Biochemist: The target is a type VI secretion protein from Burkholderiaceae, or possibly one domain of it: MTDFARKLATWCLTACIAASLGGCAMPSVLSFKGDKVKWDAMAFSASDDVNNNSPVAVDVVFVTDEAMLARIAELPASKWFAGRADLVSTFPKSIGYRSWEFVPGQHLDVPGDTFDRPRVAAAFVFANYAGPGAHRVRIEQFSGRLAVQLDDNTLSVSAVK

The starting minibinder is: DVEEEIEALIRELARAYGRSKAVQRRKLDALVGFYAEHEDRLPEEIRQEYESFRRHFERKLAA

Structure prediction before any mutation:
């Protein structure tokens, strides 16, 4: 009884200190799920032969809930680009994207602030290649520097040290 | 909207990549002229995108 009461008092004191240090009780912050996008930068590089020597559109897509994730995770790029405007206008709180178009041999460094550091269930890169393939990569890293390589008919995303 | 117009001009230039050099020059000149008129109102990410396209096409059309 004495040891339990002492441990309980310690727990209560700790909880009171944490609450007072918090200032504003914001339990929703602690219950929020997802990954905070904290990239320092994203570098895009298009090979000289990208997309059969043609321009290629690239979207970085942010998904904020699991229902939208289920819709996007198996979607090929061709269907994403065809339907993206309708999807975003219908569900503006569930999905958003940033879009670029690159030409053969182009390089662009994008600062991480560009993406507004959202909290997401998932993030994807889609590239609108004319050739066959899903052309979708799920981004698994939400901090540091990322590189997006656009080759002839291949999209890849990697961490840069 | 200035940001929407600059993005549209960039996109039109990118999509002119496989067209004649005269078309590409015309699109580049339109982009450069619009940018020069409005550059002080553009965020940094759009300025970097613009500079990437301007430098790339100026080299391409000089060859």
């Amino acid at each position: 009884m004495t040891d339990f009461a002492r441990k309980l008092a310690t727990w209560c004191l700790t909880a009171c200190i944490a609450a007072s240090l918090g200032g504003c009780a914001m339990p929703s912050v602690l219950s929020f799920k997802g990954d905070k996008v904290k990239w320092d930068a994203m570098a895009f590089s298009a090979s000289d032969d990208v997309n059969n020597n043609s321009p290629v559109a690239v979207d970085v897509v942010f998904v904020t809930d699991e229902a939208m994730l289920a819709r996007i995770a198996e979607l090929p790029a061709s269907k994403w680009f065809a339907g993206r405007a309708d999807l975003v206008s219908t569900f503006p709180k569930s999905i958003g994207y940033r879009s670029w178009e690159f030409v053969p041999g182009q390089h662009l460094d994008v600062p991480g602030d560009t993406f507004d550091r959202p909290r997401v269930a998932a993030a994807f890169v889609f590239a609108n290649y004319a050739g066959p393939g899903a052309h979708r990569v799920r981004i698994e890293q939400f901090s540091g520097r990322l590189a997006v390589q656009l080759d002839d008919n291949t999209l890849s995303v990697s961490a840069v040290k | 909207d200035v940001e929407e117009e600059i993005e549209a001009l960039i996109r039109e230039l990118a999509r002119a990549y496989g067209r004649s050099k005269a078309v590409q020059r015309r699109k580049l000149d339109a982009l450069v002229g619009f940018y020069a008129e409005h550059e002080d109102r553009l965020p940094e990410e759009i300025r970097q995108e613009y500079e990437s396209f301007r430098r790339h096409f100026e080299r391409k059309l000089a060859a």

Structural biologist: Every structure and binding outcome here is computed rather than measured.

Biochemist: In the first round, is Glu49→His with Phe53→Gln bad news for the binder's predicted binding?

Structural biologist: Yes, very bad news. In the parent sequence, our best design so far, both sit on helix 3, with Glu49 against the target's Leu108 and Phe53 against its Gln106. The variant has no reliable pose, and I can't separate the two replacements.

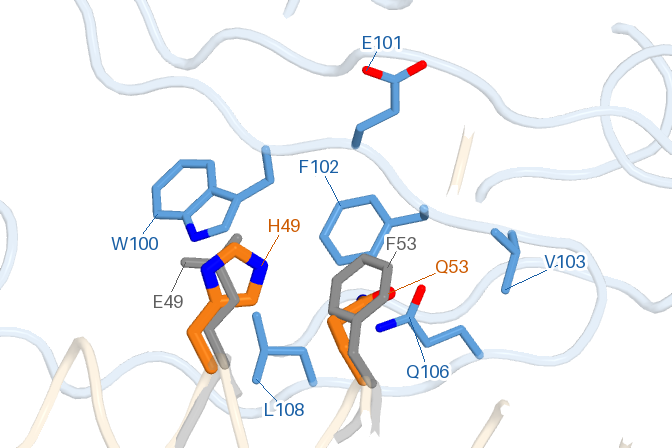
Glu49→His and Phe53→Gln overlaid on the earlier pose near Glu101, Gln106 and Leu108, with old side chains gray, new ones orange and target residues blue. Each close-up shows one of several predicted models, with close polar atoms joined by dashes; a bond that most other predictions lack is treated as absent in the text.

Biochemist: Is predicted binding enhanced by Arg11→Phe, on helix 1?

Structural biologist: No, greatly diminished. Arg11 only grazes the target's Glu101, yet with phenylalanine the binder finds no convincing placement. A positive charge may suit that acidic neighbor better than a ring does.

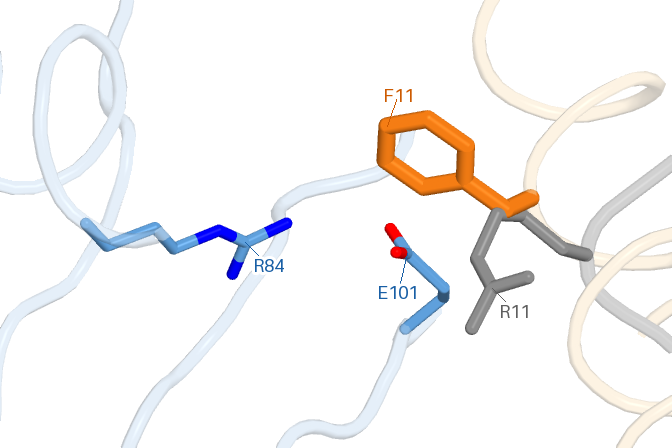
Arg11→Phe with the target's Arg84 and Glu101.

Biochemist: Does Tyr17→Arg enhance binding in the model?

Structural biologist: No, it reduces it sharply. Tyr17, on helix 1, rests on the target's loop residues Pro55, Val103 and Pro104, and arginine leaves the pose uncertain. A flexible, charged chain is probably a poor substitute for a ring on that nonpolar patch.

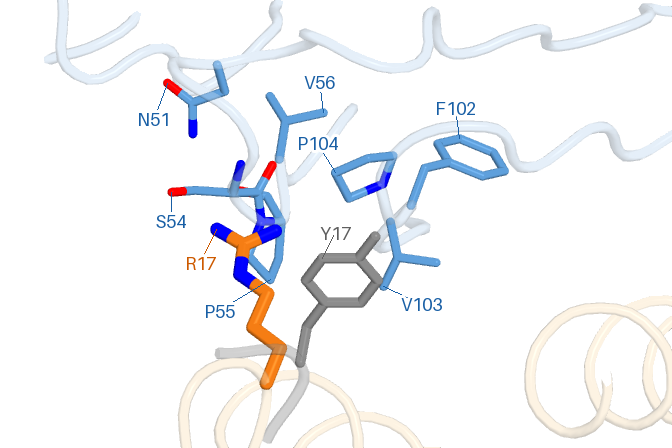
Tyr17→Arg with the target's Pro55, Val103 and Pro104.

Biochemist: Is Ala14→Met bad news for predicted binding?

Structural biologist: Yes, it is far worse. Ala14 sits on helix 1 directly against the target's Glu101, and methionine gives no dependable complex. There may be too little room for a long side chain.

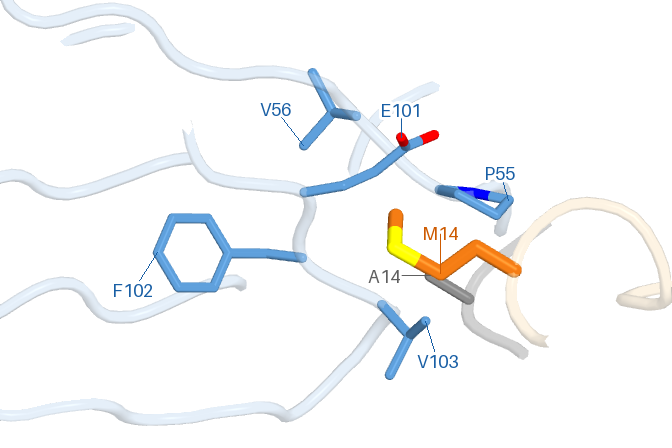
Ala14→Met with the target's Pro55, Glu101 and Val103.

Biochemist: Is modelled binding enhanced by Ala14→Ser?

Structural biologist: No, again greatly diminished, with no settled pose to replace alanine's fit against the target's Glu101. Serine is small, so bulk can't be the whole story. Its hydroxyl may be costly to bury, and it favors a helix less than alanine does.

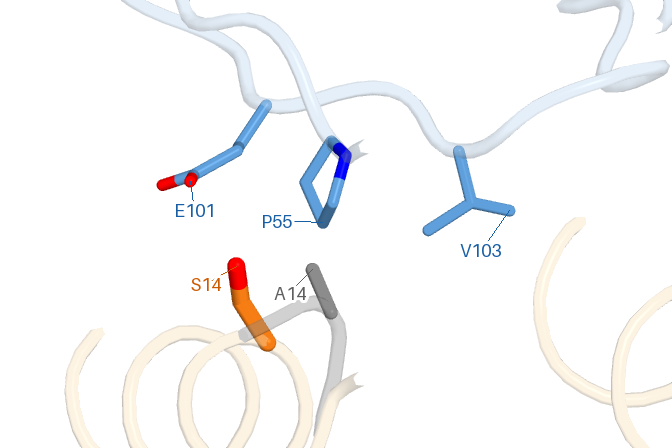
Ala14→Ser with the target's Pro55, Glu101 and Val103.

Biochemist: Does Ala14→Phe with Glu45→Ala enhance predicted binding?

Structural biologist: No, it reduces it severely, and no trustworthy pose emerges. In the parent sequence, Glu45 on helix 3 forms a salt bridge with the target's Arg98 and touches Thr114. Alanine can't make that bridge, and phenylalanine may crowd the target's Glu101, so either could be responsible.

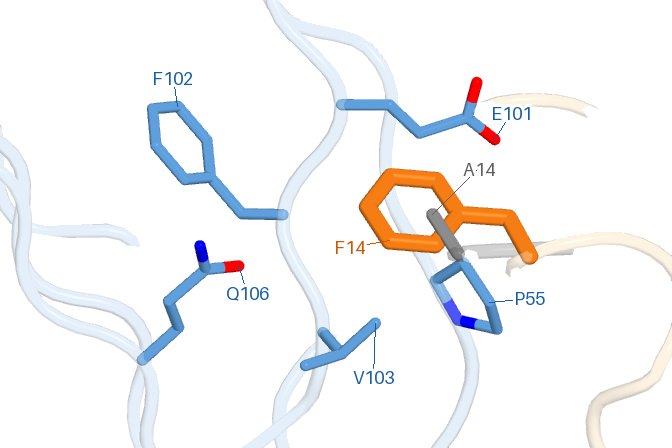
Ala14→Phe with the target's Pro55, Glu101 and Val103.

Biochemist: Is His56→Met bad news for computed binding?

Structural biologist: Yes, very. His56, on helix 3, lies against the target's Val103, Gly105 and Gln106 and hydrogen-bonds to the backbone of Pro104. With methionine the docking is unresolved, perhaps because this turn suits a flat, polar ring.

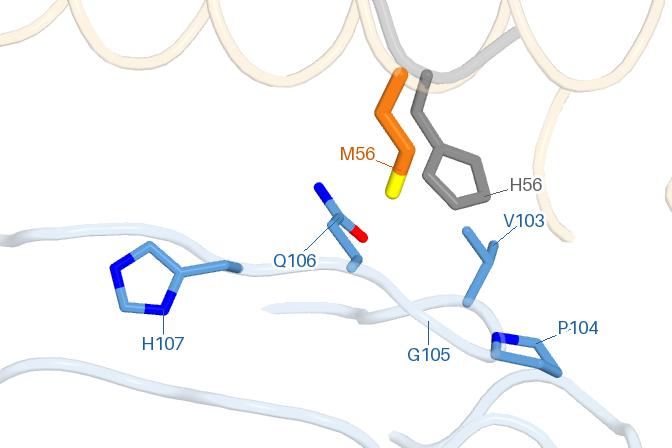
His56→Met with the target's stretch from Val103 to His107.

Biochemist: Is predicted binding enhanced by Ser52→His?

Structural biologist: No, heavily diminished. From helix 3, Ser52 hydrogen-bonds to the target's Gln106 and the backbone of His107. Histidine yields no credible pose, and I suspect it is too large for such a close approach to the strand.

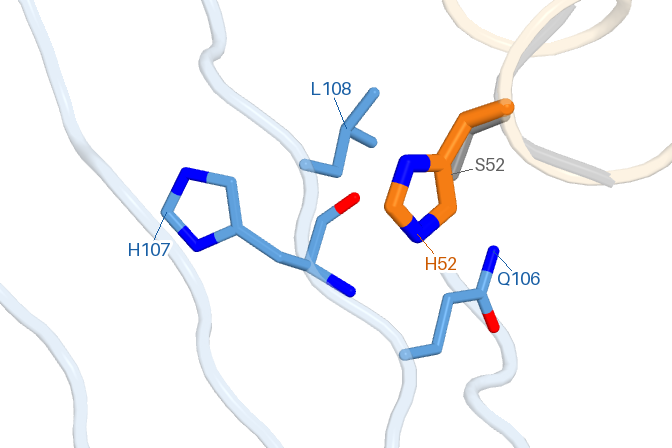
Ser52→His with the target's Gln106, His107 and Leu108.

Biochemist: Does Glu49→Gln enhance modelled binding?

Structural biologist: Yes, it enhances it greatly, and this becomes the parent sequence. Gln49 keeps the contact with the target's Leu108 and adds a hydrogen bond to the backbone of Glu101. An amide can donate such a bond where a carboxylate can't, and shedding a negative charge near Glu101 probably helps too.

Helix 1 adjusts as well. The binder's Arg11 now leans on Glu101 and its Ala14 on Pro55. Its Arg15 loses a salt bridge to Glu101 and ends up near the target's Arg84, while its Tyr17 leaves Val103 and Pro104.

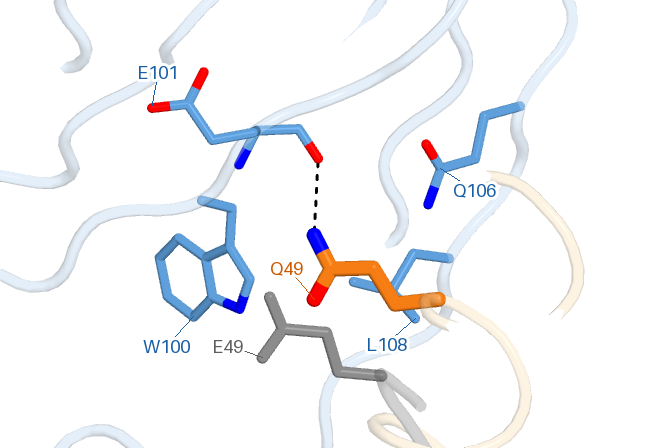
Glu49→Gln with the target's Trp100, Glu101, Gln106 and Leu108.

Biochemist: Is Glu45→Trp bad news for predicted binding?

Structural biologist: No, it's good news, and it carries forward. In the current parent sequence, Glu45 merely rests on the target's Pro111. Tryptophan spreads across Trp100, Leu108, Val110, Pro111 and Thr114, a largely nonpolar surface that a broad ring seems much better suited to cover.

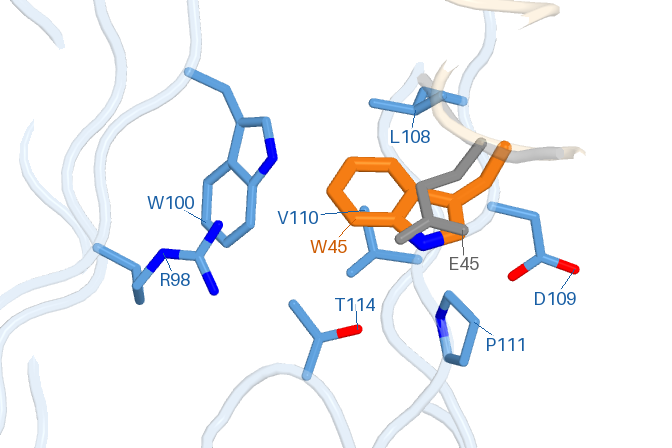
Glu45→Trp with the target's Trp100, Leu108, Val110, Pro111 and Thr114.

Biochemist: Is computed binding enhanced by Ser52→Leu with His56→Gln?

Structural biologist: No, greatly diminished. In the parent sequence, Ser52 sits against the target's Gln106, and His56 against Val103 and Pro104. The variant can't be placed with any certainty. Extra bulk at 52 or loss of the ring at 56 would each fit the earlier rounds.

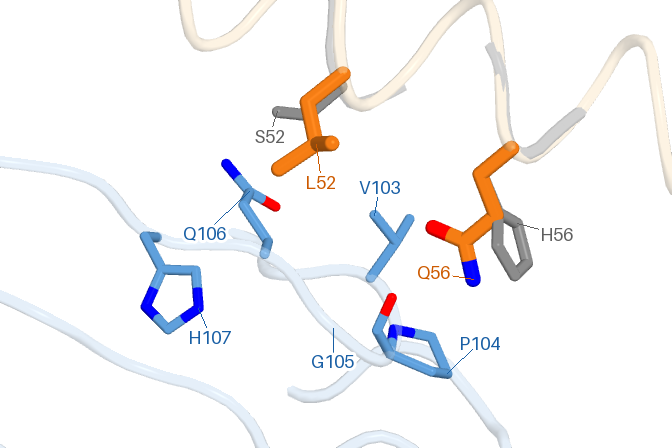
His56→Gln and Ser52→Leu with the target's stretch from Val103 to His107.

Biochemist: Does Gln49→Arg with Ser52→Lys enhance predicted binding?

Structural biologist: No, it reduces it greatly, although the local contacts look attractive. Arg49 retains glutamine's contacts with the target's Leu108 and Glu101 backbone, and adds a salt bridge to Glu101 and packing on Trp100. Lys52 still touches Gln106. But the binder's Trp45 loses Trp100, and its Glu7 loses a salt bridge to Arg98. The longer side chains may gain locally while disturbing the wider fit.

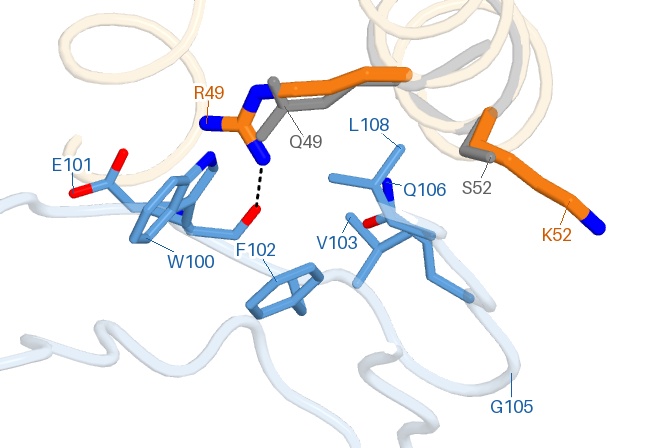
Gln49→Arg and Ser52→Lys with the target's Trp100, Glu101, Gln106 and Leu108.

Biochemist: Is Phe53→Leu bad news for modelled binding?

Structural biologist: Yes, it's bad news. Phe53 spans the target's Glu101, Phe102 and Val103, whereas leucine reaches only Val103. Elsewhere, the binder's Glu7 parts from Arg98 and its Arg11 from Glu101. Its Tyr17 trades a hydrogen bond to the target's Asn53 backbone for Val103 and Pro104, and its Trp45 picks up Arg98. Being nonpolar is apparently not enough at position 53, where the ring's breadth may steady both helices on the target.

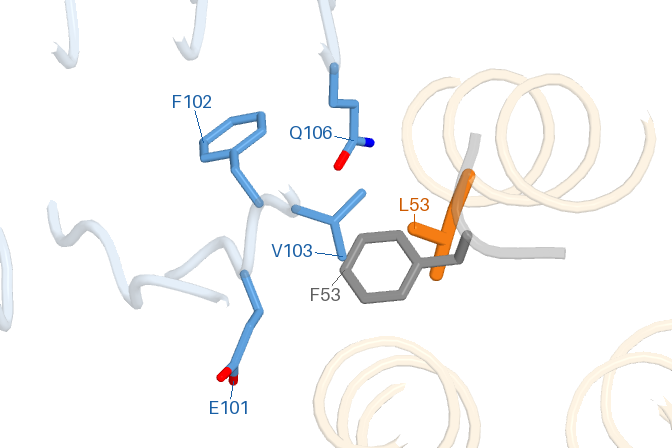
Phe53→Leu with the target's Glu101, Phe102, Val103 and Gln106.

Biochemist: Is predicted binding enhanced by Gln49→Arg with Phe53→Gln?

Structural biologist: No, strongly diminished. Arg49 swaps the target's Glu101 backbone and Leu108 for the Ser99 backbone and Trp100. Gln53 hydrogen-bonds to Gln106 but gives up the ring's packing. The binder's Arg15 regains its salt bridge to Glu101, but its Glu7 loses Arg98, and its Tyr17 moves from the target's Asn53 and Ser54 to Val103 and Pro104. The new polar contacts don't seem to compensate, though neither replacement is isolated.

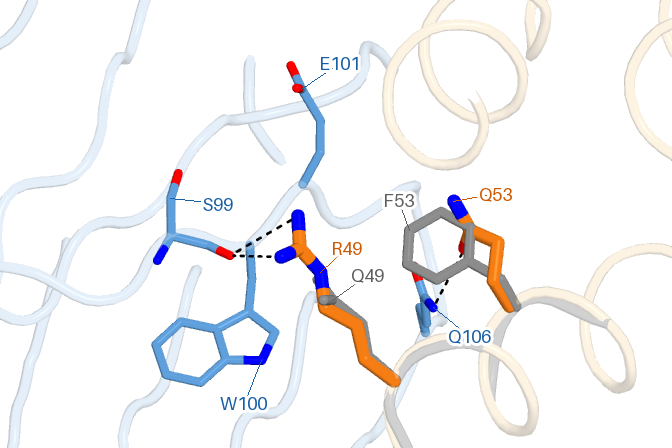
Gln49→Arg and Phe53→Gln with the target's Ser99, Trp100, Glu101 and Gln106.

Biochemist: Does Ile10→Tyr with Phe57→Tyr enhance computed binding?

Structural biologist: No, it reduces it. Position 10, on helix 1, only brushes the target's Glu101 before and after. Position 57, on helix 3, skims Val103, and as tyrosine Pro55 too. The binder's Phe53 loses Phe102, but these small differences don't clearly explain the decline.

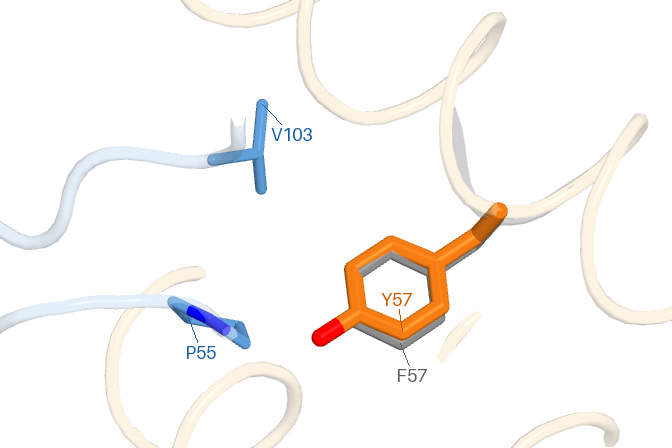
Phe57→Tyr with the target's Pro55 and Val103.

Biochemist: Is Gln48→Leu bad news for predicted binding?

Structural biologist: Yes, it is worse. Gln48, on helix 3, has no lasting contact, while leucine reaches the target's Pro111 and the binder's Trp45 gains Arg98. However, the binder's Glu7 loses Arg98, its Ala14 loses Glu101, and its Tyr17 again leaves the target's Asn53 for Val103 and Pro104. The new contact may draw the binder into a poorer position.

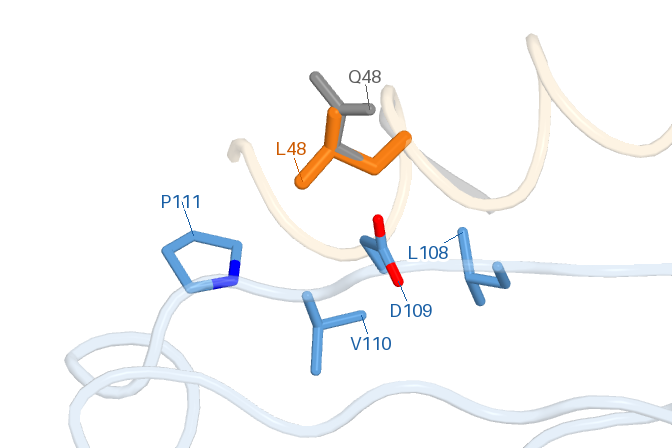
Gln48→Leu with the target's stretch from Leu108 to Pro111.

Biochemist: Is modelled binding enhanced by Ile10→His?

Structural biologist: Yes, enhanced, and it joins the parent sequence. Ile10 just grazes the target's Glu101, and histidine has no consistent target contact. The binder's Gln48 gains Leu108, its Phe53 exchanges Phe102 for Gln106, and its Gln49 loses the hydrogen bond to the Glu101 backbone. The benefit is presumably indirect, since these contacts don't account for it.

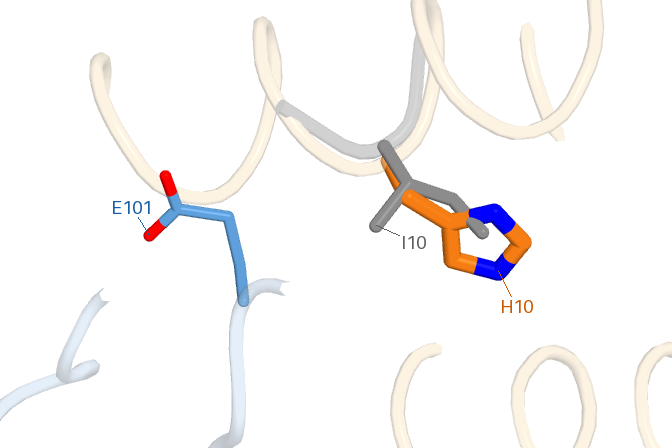
Ile10→His with the target's Glu101.

Biochemist: Does Arg15→Lys with Gln49→Asn enhance predicted binding?

Structural biologist: Yes, it enhances it, and both are kept. Arg15 sits near the like charge of the target's Arg84, whereas Lys15 makes no regular target contact. Gln49 by now touches the target only lightly, while the shorter Asn49 hydrogen-bonds to Gln106 and rests on Leu108. The binder's Arg11 also gains a salt bridge to Glu101 and a hydrogen bond to the Ser99 backbone. Less repulsion and a better-placed amide are both plausible, and I can't divide the credit.

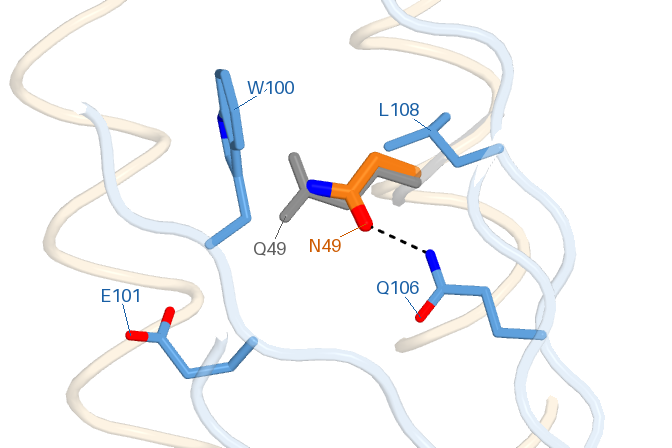
Gln49→Asn with the target's Trp100, Glu101, Gln106 and Leu108.

Biochemist: On this parent sequence, is Phe53→Leu bad news for predicted binding?

Structural biologist: Yes, and this time the drop is large. Phenylalanine covers the target's Glu101, Val103 and Gln106, but leucine keeps only Val103. The binder's Arg11 loses its bonds to Ser99 and Glu101, and its Tyr17 again shifts from the target's Asn53 to Val103 and Pro104. As before, the ring seems to support contacts well beyond its own.

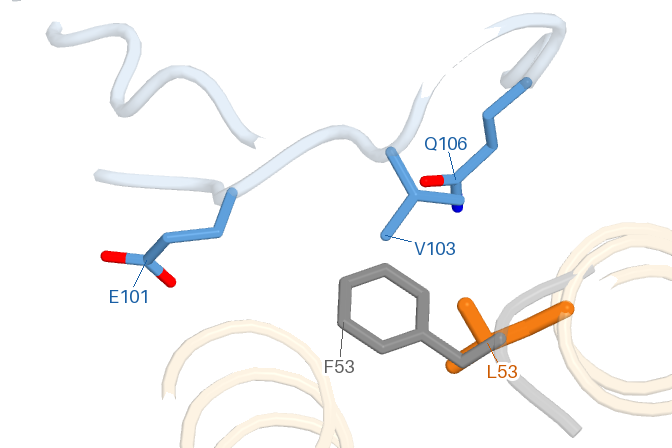
Phe53→Leu with the target's Glu101, Val103 and Gln106.

Biochemist: Which design comes out best overall?

Structural biologist: The one carrying Ile10→His, Arg15→Lys, Glu45→Trp and Glu49→Asn, the last by way of glutamine. It is predicted to bind far better than the start, with a confidently modelled interface. Its sequence is: DVEEEIEALHRELAKAYGRSKAVQRRKLDALVGFYAEHEDRLPEWIRQNYESFRRHFERKLAA

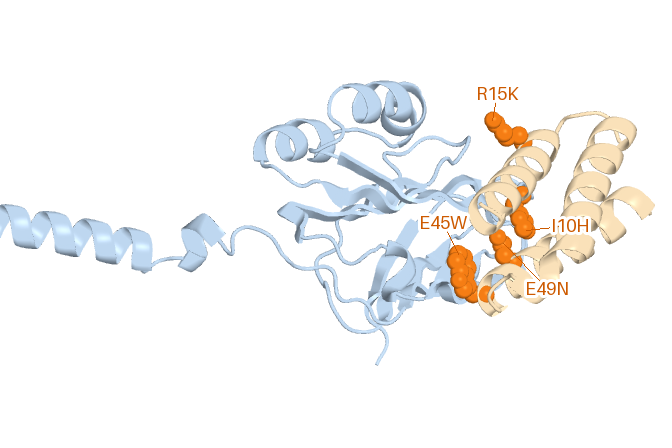
The final complex, with the target pale blue, the binder pale orange and side chains that differ from the start as orange spheres.

Biochemist: What does this target want from a binder?

Structural biologist: The predictions favor two helices lying across the target's strands and loops from Arg98 to Thr114, and reaching the loop from Asn53 to Pro55.

On the binder's helix 3, they favor a broad aromatic at 45 for the patch around the target's Trp100, Leu108 and Pro111, and a neutral amide at 49 beside Gln106 and Leu108. Position 52 does best as a small serine against Gln106. Position 53 wants phenylalanine over Glu101, Val103 and Gln106, and 56 wants histidine against Val103 and Pro104.

On helix 1, the favored design pairs Glu7 with the target's Arg98 and Trp100, and Arg11 with Glu101 and the Ser99 backbone. Ala14 fits against Pro55 and Glu101, and Tyr17 lies on Ser54 and Pro55 while bonding to the Asn53 backbone. Histidine at 10 helps, apparently indirectly.

The predictions discourage bulk or a hydroxyl at 14, larger residues at 52, leucine at 48, a negative charge at 49, and giving up Arg11 or the rings at 17, 53 and 56. Arginine at 49 also fares badly, though it appears only alongside other replacements. Above all, they favor a new contact only when the rest of the interface stays well seated.